The starting design is a nanobody (VHH) modelled against a cadherin domain of human protocadherin Fat 4.

Target: DQLSYEVTLSESEPVNSRFFKVQASDKDSGANGEIAYTIAEGNTGDAFGIFPDGQLYIKSELDRELQDRYVLMVVASDRAVEPLSATVNVTVILEDVNDNRPLF

Starting nanobody: QVQLQESGGGLVQPGGSLRLSCAASGDVSSIEIMGWYRQSPGKQRELVATISNGGAIGHVYSVKGRFTISRENAKNAWYLQMNSLKPEDTGVYYCHALLRLNLNSWGQGTQVTVSS

The predicted pose of the binder on its target:
């Protein structure tokens, strides 16, 4: 299964918003807590975080003029004695304001 | 406890289009990320597209430019518009809701078959 995703979100999305969930496979679903996720590369400025269950969230305020595109390397590892891991790239693209969205 | 009901699957020729619908009922306020997954025979279920409460849209790269996810909050529904369908898109498509506390709800699946 592949293994490259693209996510588009508004730069105005608030800190702590969860916006995407990475899932390594059904075989390792974590019914017993067996998969852990980390962001190994691409997280310039510590802009994003990931919860242990694979949910990505905004950790620092985003500024599209500083950086409008991130390629996050997300690593999913099982907790076996000799851990196996898989990687997936998540490209995050920031957009100015979502298509004429009114101010709230 | 969220119940999901899919519709819109079917048989279509390559290059054709289908629109899948998912309607949610129950504790719908707990839904945080809405999405679609698919499973081909002999393969693992894969994420196709998602839309979050904040409007973030994610998709697997292989459907970029061909599939569009959208939502209709007044009906607690979300949709997958699938254009330029290929035989590789054949599979059972499941709607999915990620709820608070990392709980998941799944539909029962709808078959999409792309064949000449």
């Amino acid at each position: 299964d592949q293994l490259s995703y693209e996510v588009t979100l508004s730069e105005s999305e608030p800190v702590n918003s969860r916006f995407f969930k990475v899932q390594a496979s059904d075989k390792d679903s974590g019914a017993n807590g067996e998969i852990a996720y980390t962001i190994a590369e691409g997280n310039t400025g510590d802009a994003f975080g990931i919860f242990p269950d694979g949910q990505l969230y905004i950790k620092s305020e985003l500024d599209r003029e500083l950086q409008d595109r991130y390629v996050l390397m997300v690593v999913a590892s099982d907790r076996a004695v000799e851990p196996l891991s898989a990687t997936v790239n998540v490209t995050v693209i920031l957009e100015d304001v979502n298509d004429n969205r009114p101010l709230f | 406890q969220v119940q999901l009901q899919e519709s819109g699957g079917g048989l279509v020729q390559p290059g054709g289009s289908l629109r899948l619908s998912c309607a949610a009922s129950g504790d719908v306020s707990s839904i945080e990320i809405m999405g679609w997954y698919r499973q081909s025979p002999g393969k693992q279920r894969e994420l196709v597209a998602t839309i979050s409460n904040g409007g973030a849209i994610g998709h697997v790269y292989s459907v970029k430019g061909r599939f569009t996810i959208s939502r209709e909050n007044a009906k607690n529904a979300w949709y997958l518009q699938m254009n330029s369908l290929k035989p590789e898109d054949t599979g059972v498509y499941y709607c999915h809701a990620l709820l608070r506390l990392n709980l998941n709800s799944w539909g029962q699946g709808t078959q999409v078959t792309v064949s000449s």

Residues are numbered sequentially along each chain, without an antibody numbering scheme. All structures and outcomes here are computed, with each verdict on binding coming from a predicted interface score rather than a measurement.

The nanobody lies along a target strand, its I57, H59 and Y61 making backbone hydrogen bonds with target T8, E6 and S4. Binder I33, L47, S52, A56 and V60 cover a hydrophobic patch of target Y5, L9, F19 and F20, while binder E32 and K64 form salt bridges with target R18 and E6. In CDR3, L98 rests against target K21 and Q55, and N102 hydrogen-bonds to target D53 and Q55. In the framework, Y37 hydrogen-bonds to target Q23, and E46 sits near the like-charged target D1.

Each mutant is compared with the parent, meaning the best design so far.

## Mutant 1: G55P

G55, in CDR2, just grazes target T8. With proline there, the design is far inferior by the score, and the start remains the parent. No reliable pose is predicted. Glycine allows backbone angles that proline cannot reach, so the mutation probably distorts the turn leading into the paired strand.

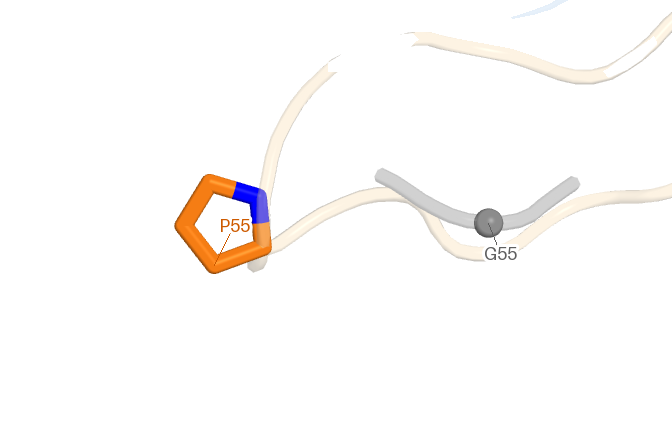
G55P overlaid on the parent's pose with no target residue close enough to draw; close-ups show the old side chain in gray, the new in orange and target residues in blue. Dashes in these pictures mark polar contacts in a single prediction; the discussion ignores those that don't recur across predictions.

## Mutant 2: E32N+L103R

E32 in CDR1 forms the salt bridge with target R18, while L103 in CDR3 has no consistent target contact. The pair is superior by the score and becomes the parent. Neither N32 nor R103 holds a steady contact, so the contacts don't explain the gain, and this mutant alone cannot assign the credit. The salt bridge appears dispensable.

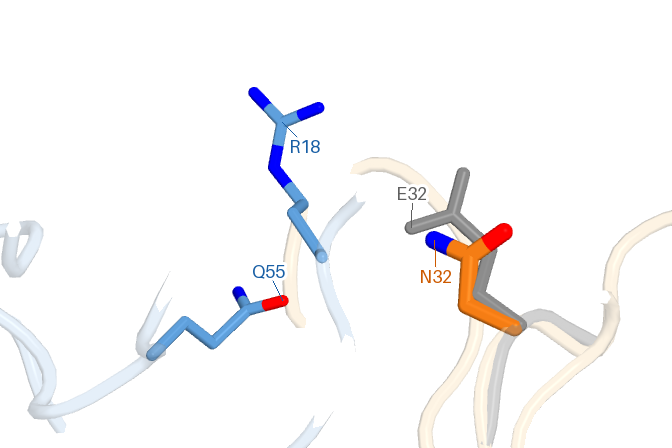
E32N with target R18 and Q55.

## Mutant 3: G58A+N104E

G58 in CDR2 lightly touches target E6, V7 and F20, and N104 in CDR3 brushes target K21. The score is about unchanged, so the parent stays. A58 packs against target V7 and F20, but E104 finds no lasting partner, and binder L98 and N102 both lose target Q55. The gains and losses may cancel.

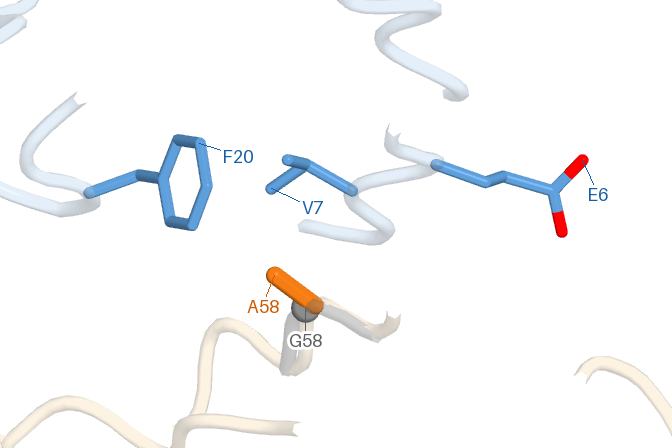
G58A with target E6, V7 and F20.

## Mutant 4: R100F

R100 in CDR3 makes no stable contact with the target. Phenylalanine comes out level with the parent by the score and is not kept. F100 finds no partner either, and an aromatic ring presumably offers little without a surface to cover.

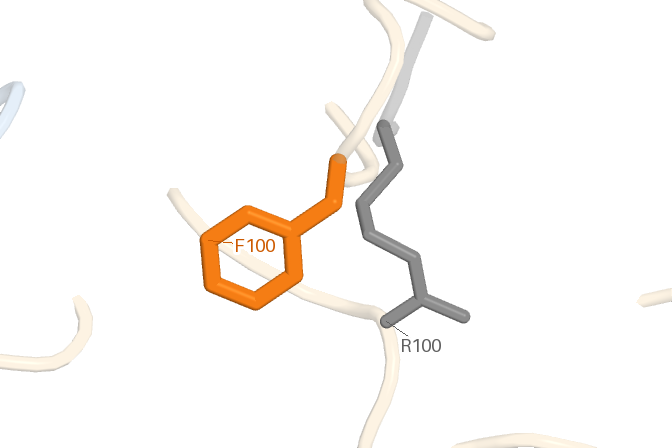
R100F, with no target residue near enough to draw.

## Mutant 5: N53S

N53 is in CDR2 but has no regular contact with the target. By the score, this mutant is comparable to the parent, which stays. S53 is equally unengaged, as expected for a small polar swap outside the contacts. Binder Q44 loses its packing against target D26 at no evident cost.

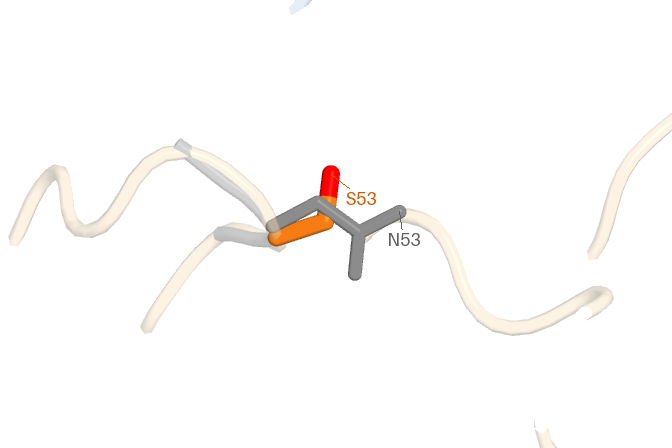
N53S, with no target residue within drawing range.

## Mutant 6: N102S

In the parent, CDR3 residue N102 hydrogen-bonds to target Q55. Serine leaves the score much the same and is not adopted. S102 bonds to both target D53 and Q55, while binder Q44 again leaves target D26. A hydroxyl seems able to replace the amide at this polar site.

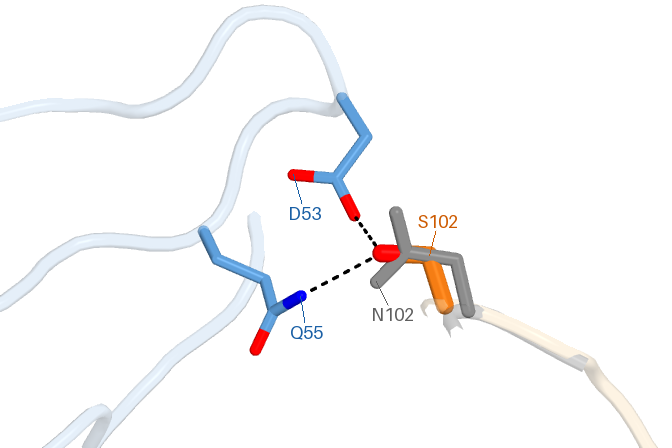
N102S with target D53 and Q55.

## Mutant 7: T50E

T50 in CDR2 makes only glancing contact with target F20. The glutamate mutant is far inferior by the score and is dropped. It has no dependable pose to inspect. A longer side chain may not fit beside the target's ring, and burying a charge there would add to the cost.

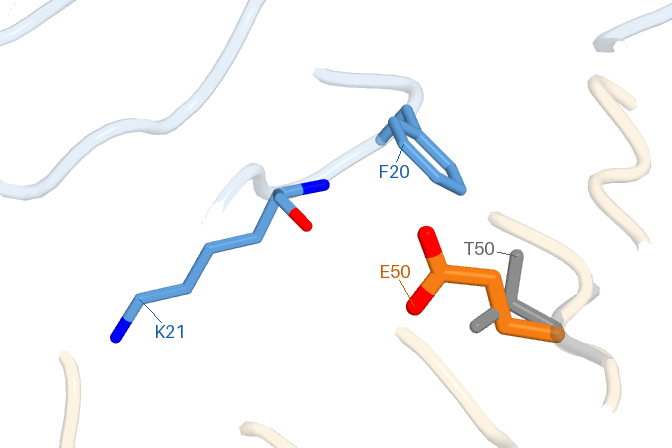
T50E overlaid on the parent's pose, with target F20 and K21.

## Mutant 8: I57N

I57 in CDR2 pairs with target T8 through a backbone hydrogen bond. By the score, asparagine is inferior by a wide margin, and the parent stands. The prediction settles on no clear pose. Asparagine could make the same backbone bond, so the contact alone doesn't explain this. Beta-branched isoleucine favors an extended strand much more than asparagine does, and may help hold the backbone in place.

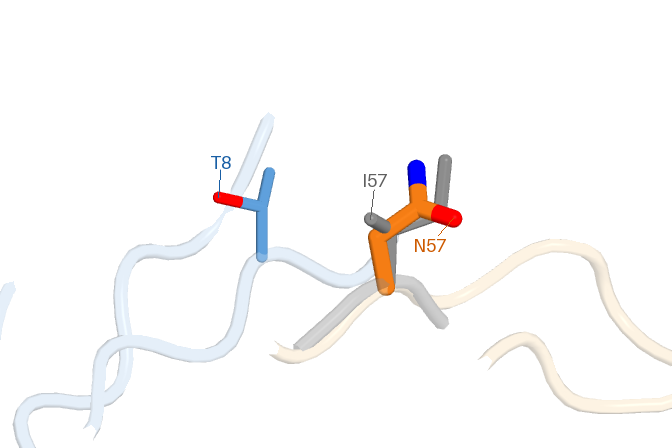
I57N overlaid on the parent's pose, with target T8.

## Mutant 9: T50L

This mutation makes T50, at the edge of target F20, larger and hydrophobic. It proves greatly inferior by the score and is discarded. Again there is no trustworthy pose. Since leucine and glutamate both do badly, charge cannot be the whole story. The position more likely lacks room or needs threonine's particular shape.

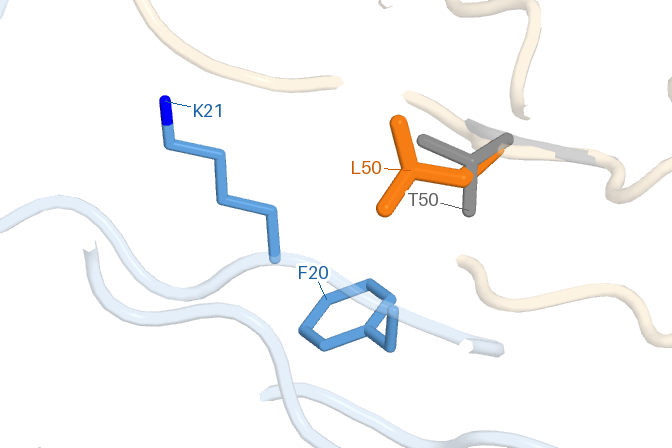
T50L overlaid on the parent's pose, with target F20 and K21.

## Mutant 10: N53S+G58A

N53 has no steady partner, and G58 skims target E6, V7 and F20. Together the mutations roughly tie with the parent by the score, and neither is retained. S53 stays unengaged, A58 packs against target V7 and F20, and binder L98 and N102 lose target Q55. That loss recurs without N104E, hinting that the added methyl shifts the pose a little.

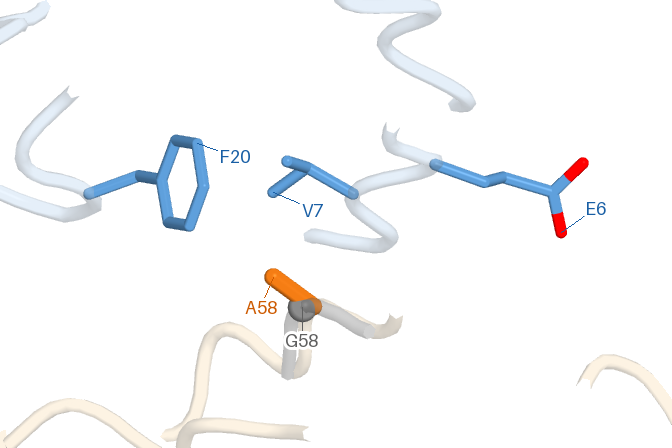
G58A in the N53S+G58A mutant, with target E6, V7 and F20.

## Mutant 11: G58D+N102I

G58 lies lightly against target E6, V7 and F20, and N102 hydrogen-bonds to target Q55. The score rates the combination far inferior, so the parent is unchanged. No convincing pose emerges. Aspartate would put a charge beside hydrophobic residues and the acidic target E6, while isoleucine cannot make a side-chain hydrogen bond. Either or both could be responsible.

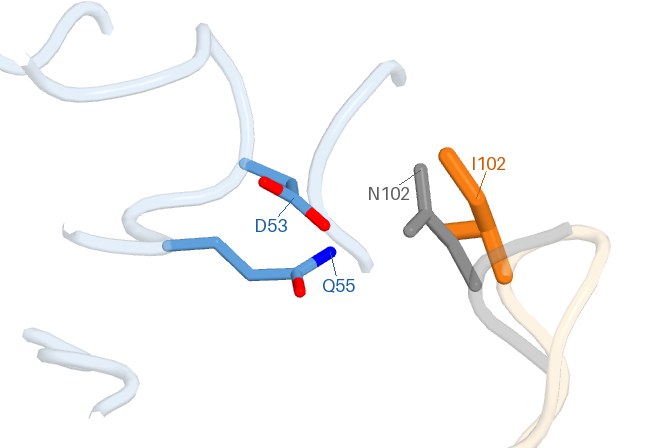
N102I in the G58D+N102I mutant, overlaid on the parent's pose, with target D53 and Q55.

## Mutant 12: R103A

R103, introduced in mutant 2, has no consistent target contact. Alanine is on a par with it by the score, and the parent keeps arginine. A103 makes no steady contact either. The arginine therefore seems unnecessary for the earlier gain, which more likely comes from E32N, although removing L103 could also matter.

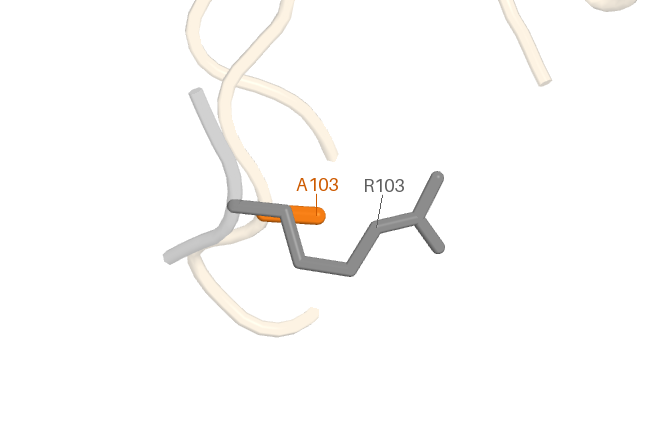
R103A, with no target residue near enough to show.

## Mutant 13: S52Y

S52 in CDR2 sits against target F19. Tyrosine gives a design that is much inferior by the score and goes no further. Its pose cannot be placed with confidence. Aromatic stacking might look attractive here, but serine already reaches the target's ring, so a much bigger side chain probably collides with it.

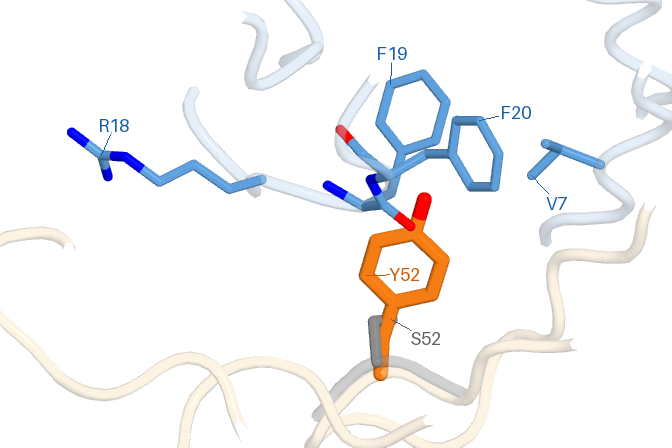
S52Y overlaid on the parent's pose, with target V7, R18, F19 and F20.

## Mutant 14: L101T

L101 in CDR3 holds no lasting contact with the target. The threonine mutant is superior by the score and takes over as parent, carrying E32N+L103R with it. T101 has no steady contact either, but binder N32 gains a hydrogen bond to the backbone of target R18. The effect looks indirect: a smaller, more polar residue may let CDR3 and neighboring CDR1 settle differently.

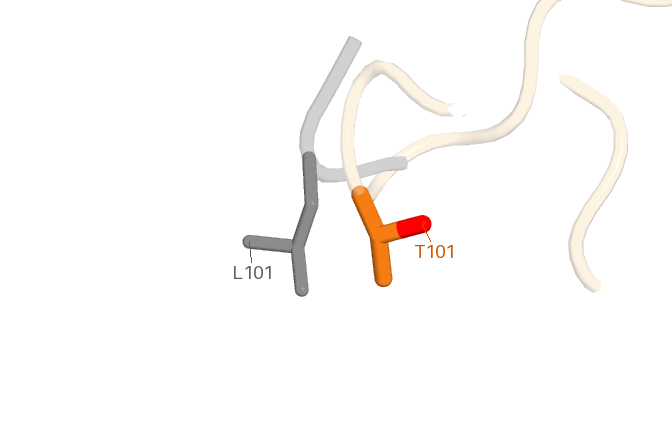
L101T, with no target residue close enough to draw.

## Mutant 15: G58A

In the new parent, G58 still only brushes target E6, V7 and F20. Alanine on its own makes no real difference to the score and is left out. A58 again packs against target V7 and F20, while binder H59 loses its packing against target E6. In every G58A mutant, the methyl fits but contacts elsewhere give way, which may explain the lack of benefit.

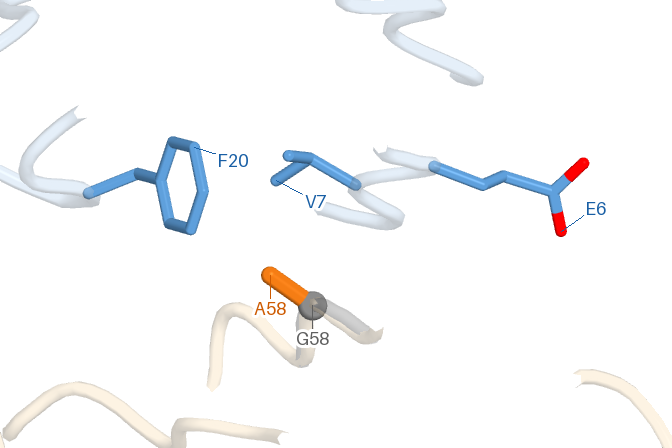
G58A alone, with target E6, V7 and F20.

## Mutant 16: N32I+S52T

N32 hydrogen-bonds to the backbone of target R18, and S52 rests on target F19. This pair is far inferior by the score, and the parent holds. I32 packs against target R18 without the hydrogen bond, and T52 still contacts target F19. However, binder I33, A56 and L98 lose target F20, F19 and K21 respectively. The two branched side chains may push the nanobody off this strand, but their effects cannot be separated.

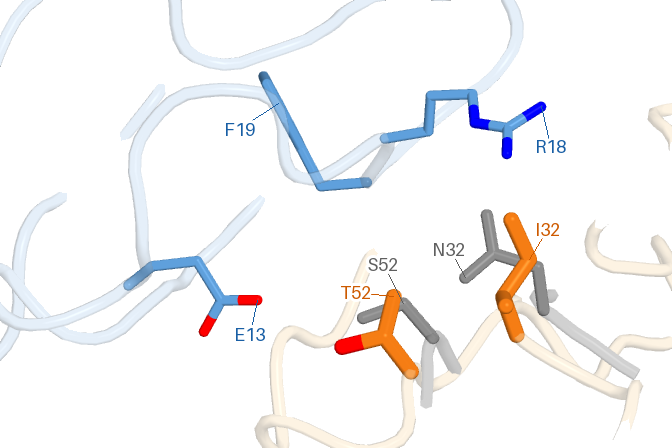
N32I+S52T with target E13, R18 and F19.

## Mutant 17: R100I

In the current parent, R100 just reaches target R18. Isoleucine is about equivalent by the score and is not carried forward. I100 hydrogen-bonds to target R18 through its own backbone, which needs no particular side chain. With arginine, phenylalanine and isoleucine all faring alike, this position seems permissive.

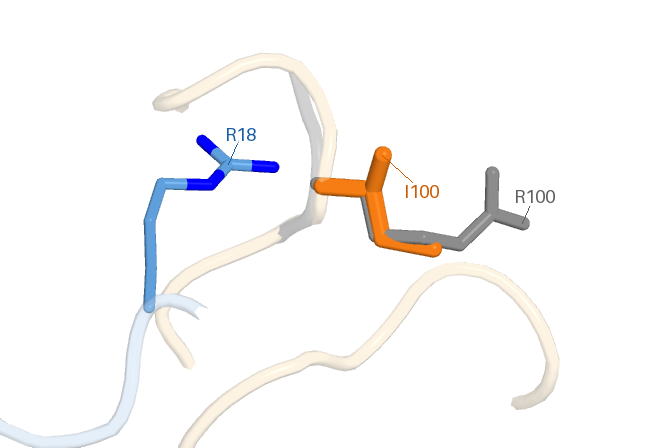
R100I with target R18.

## Mutant 18: N32D

This mutation turns N32, which hydrogen-bonds to the backbone of target R18, into an acid of nearly the same shape. The result is far inferior by the score and is not kept. D32 only grazes target R18, and binder A56 and Y61 lose their packing against target F19 and S4. Asparagine can donate a hydrogen bond to a backbone carbonyl, whereas aspartate cannot. That is a plausible reason, and it fits the earlier gain when glutamate was replaced.

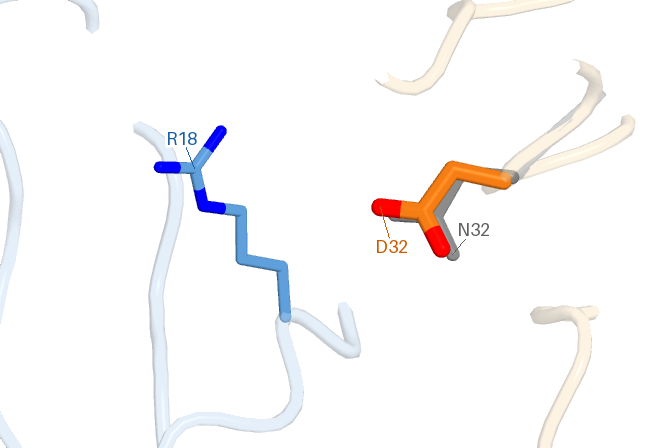
N32D with target R18.

## What the target wants

The best design overall is mutant 14, which carries E32N+L101T+L103R. It is far superior to the start by the score, and its interface is predicted with confidence.

Final nanobody: QVQLQESGGGLVQPGGSLRLSCAASGDVSSINIMGWYRQSPGKQRELVATISNGGAIGHVYSVKGRFTISRENAKNAWYLQMNSLKPEDTGVYYCHALLRTNRNSWGQGTQVTVSS

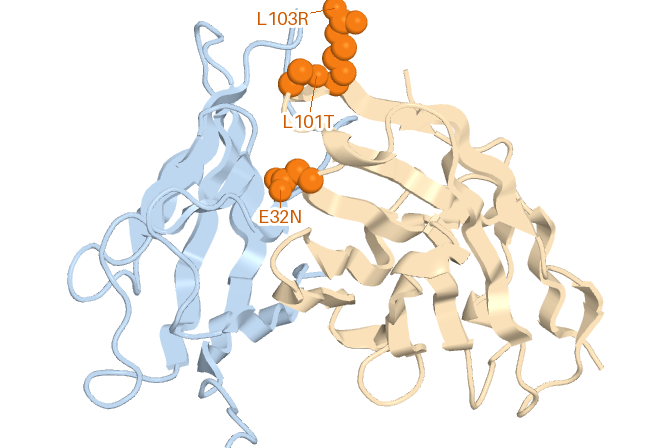
The final complex, with the target in pale blue, the nanobody in pale orange and the side chains that differ from the start as orange spheres.

The predictions favor a binder that pairs with the target strand at S4, E6 and T8, here through the backbones of Y61, H59 and I57. Binder K64 adds a salt bridge to target E6. Keep a strand-forming residue such as isoleucine at binder position 57 and glycine at 55, and avoid asparagine and proline respectively.

Over target Y5, L9, F19 and F20, the models keep the hydrophobic binder residues I33, L47, A56 and V60, with small residues among them: threonine at 50, serine at 52, and glycine or alanine at 58. Glutamate or leucine at 50 and tyrosine at 52 sharply weaken predicted binding. D58, I102, I32 and T52 are suspect, but appear only in double mutants.

Beside target R18, the predictions prefer neutral asparagine at binder position 32, bonded to the target backbone, over either acid. At target K21 and Q55, binder L98 supplies packing, and position 102 suits a small polar residue. In the final model, N102 hydrogen-bonds to target R18 and Q55, and the backbone of binder R45 bonds to target Q23. Binder positions 53, 100 and 103 tolerate the changes tried, while threonine is favored over leucine at 101 despite having no steady target contact.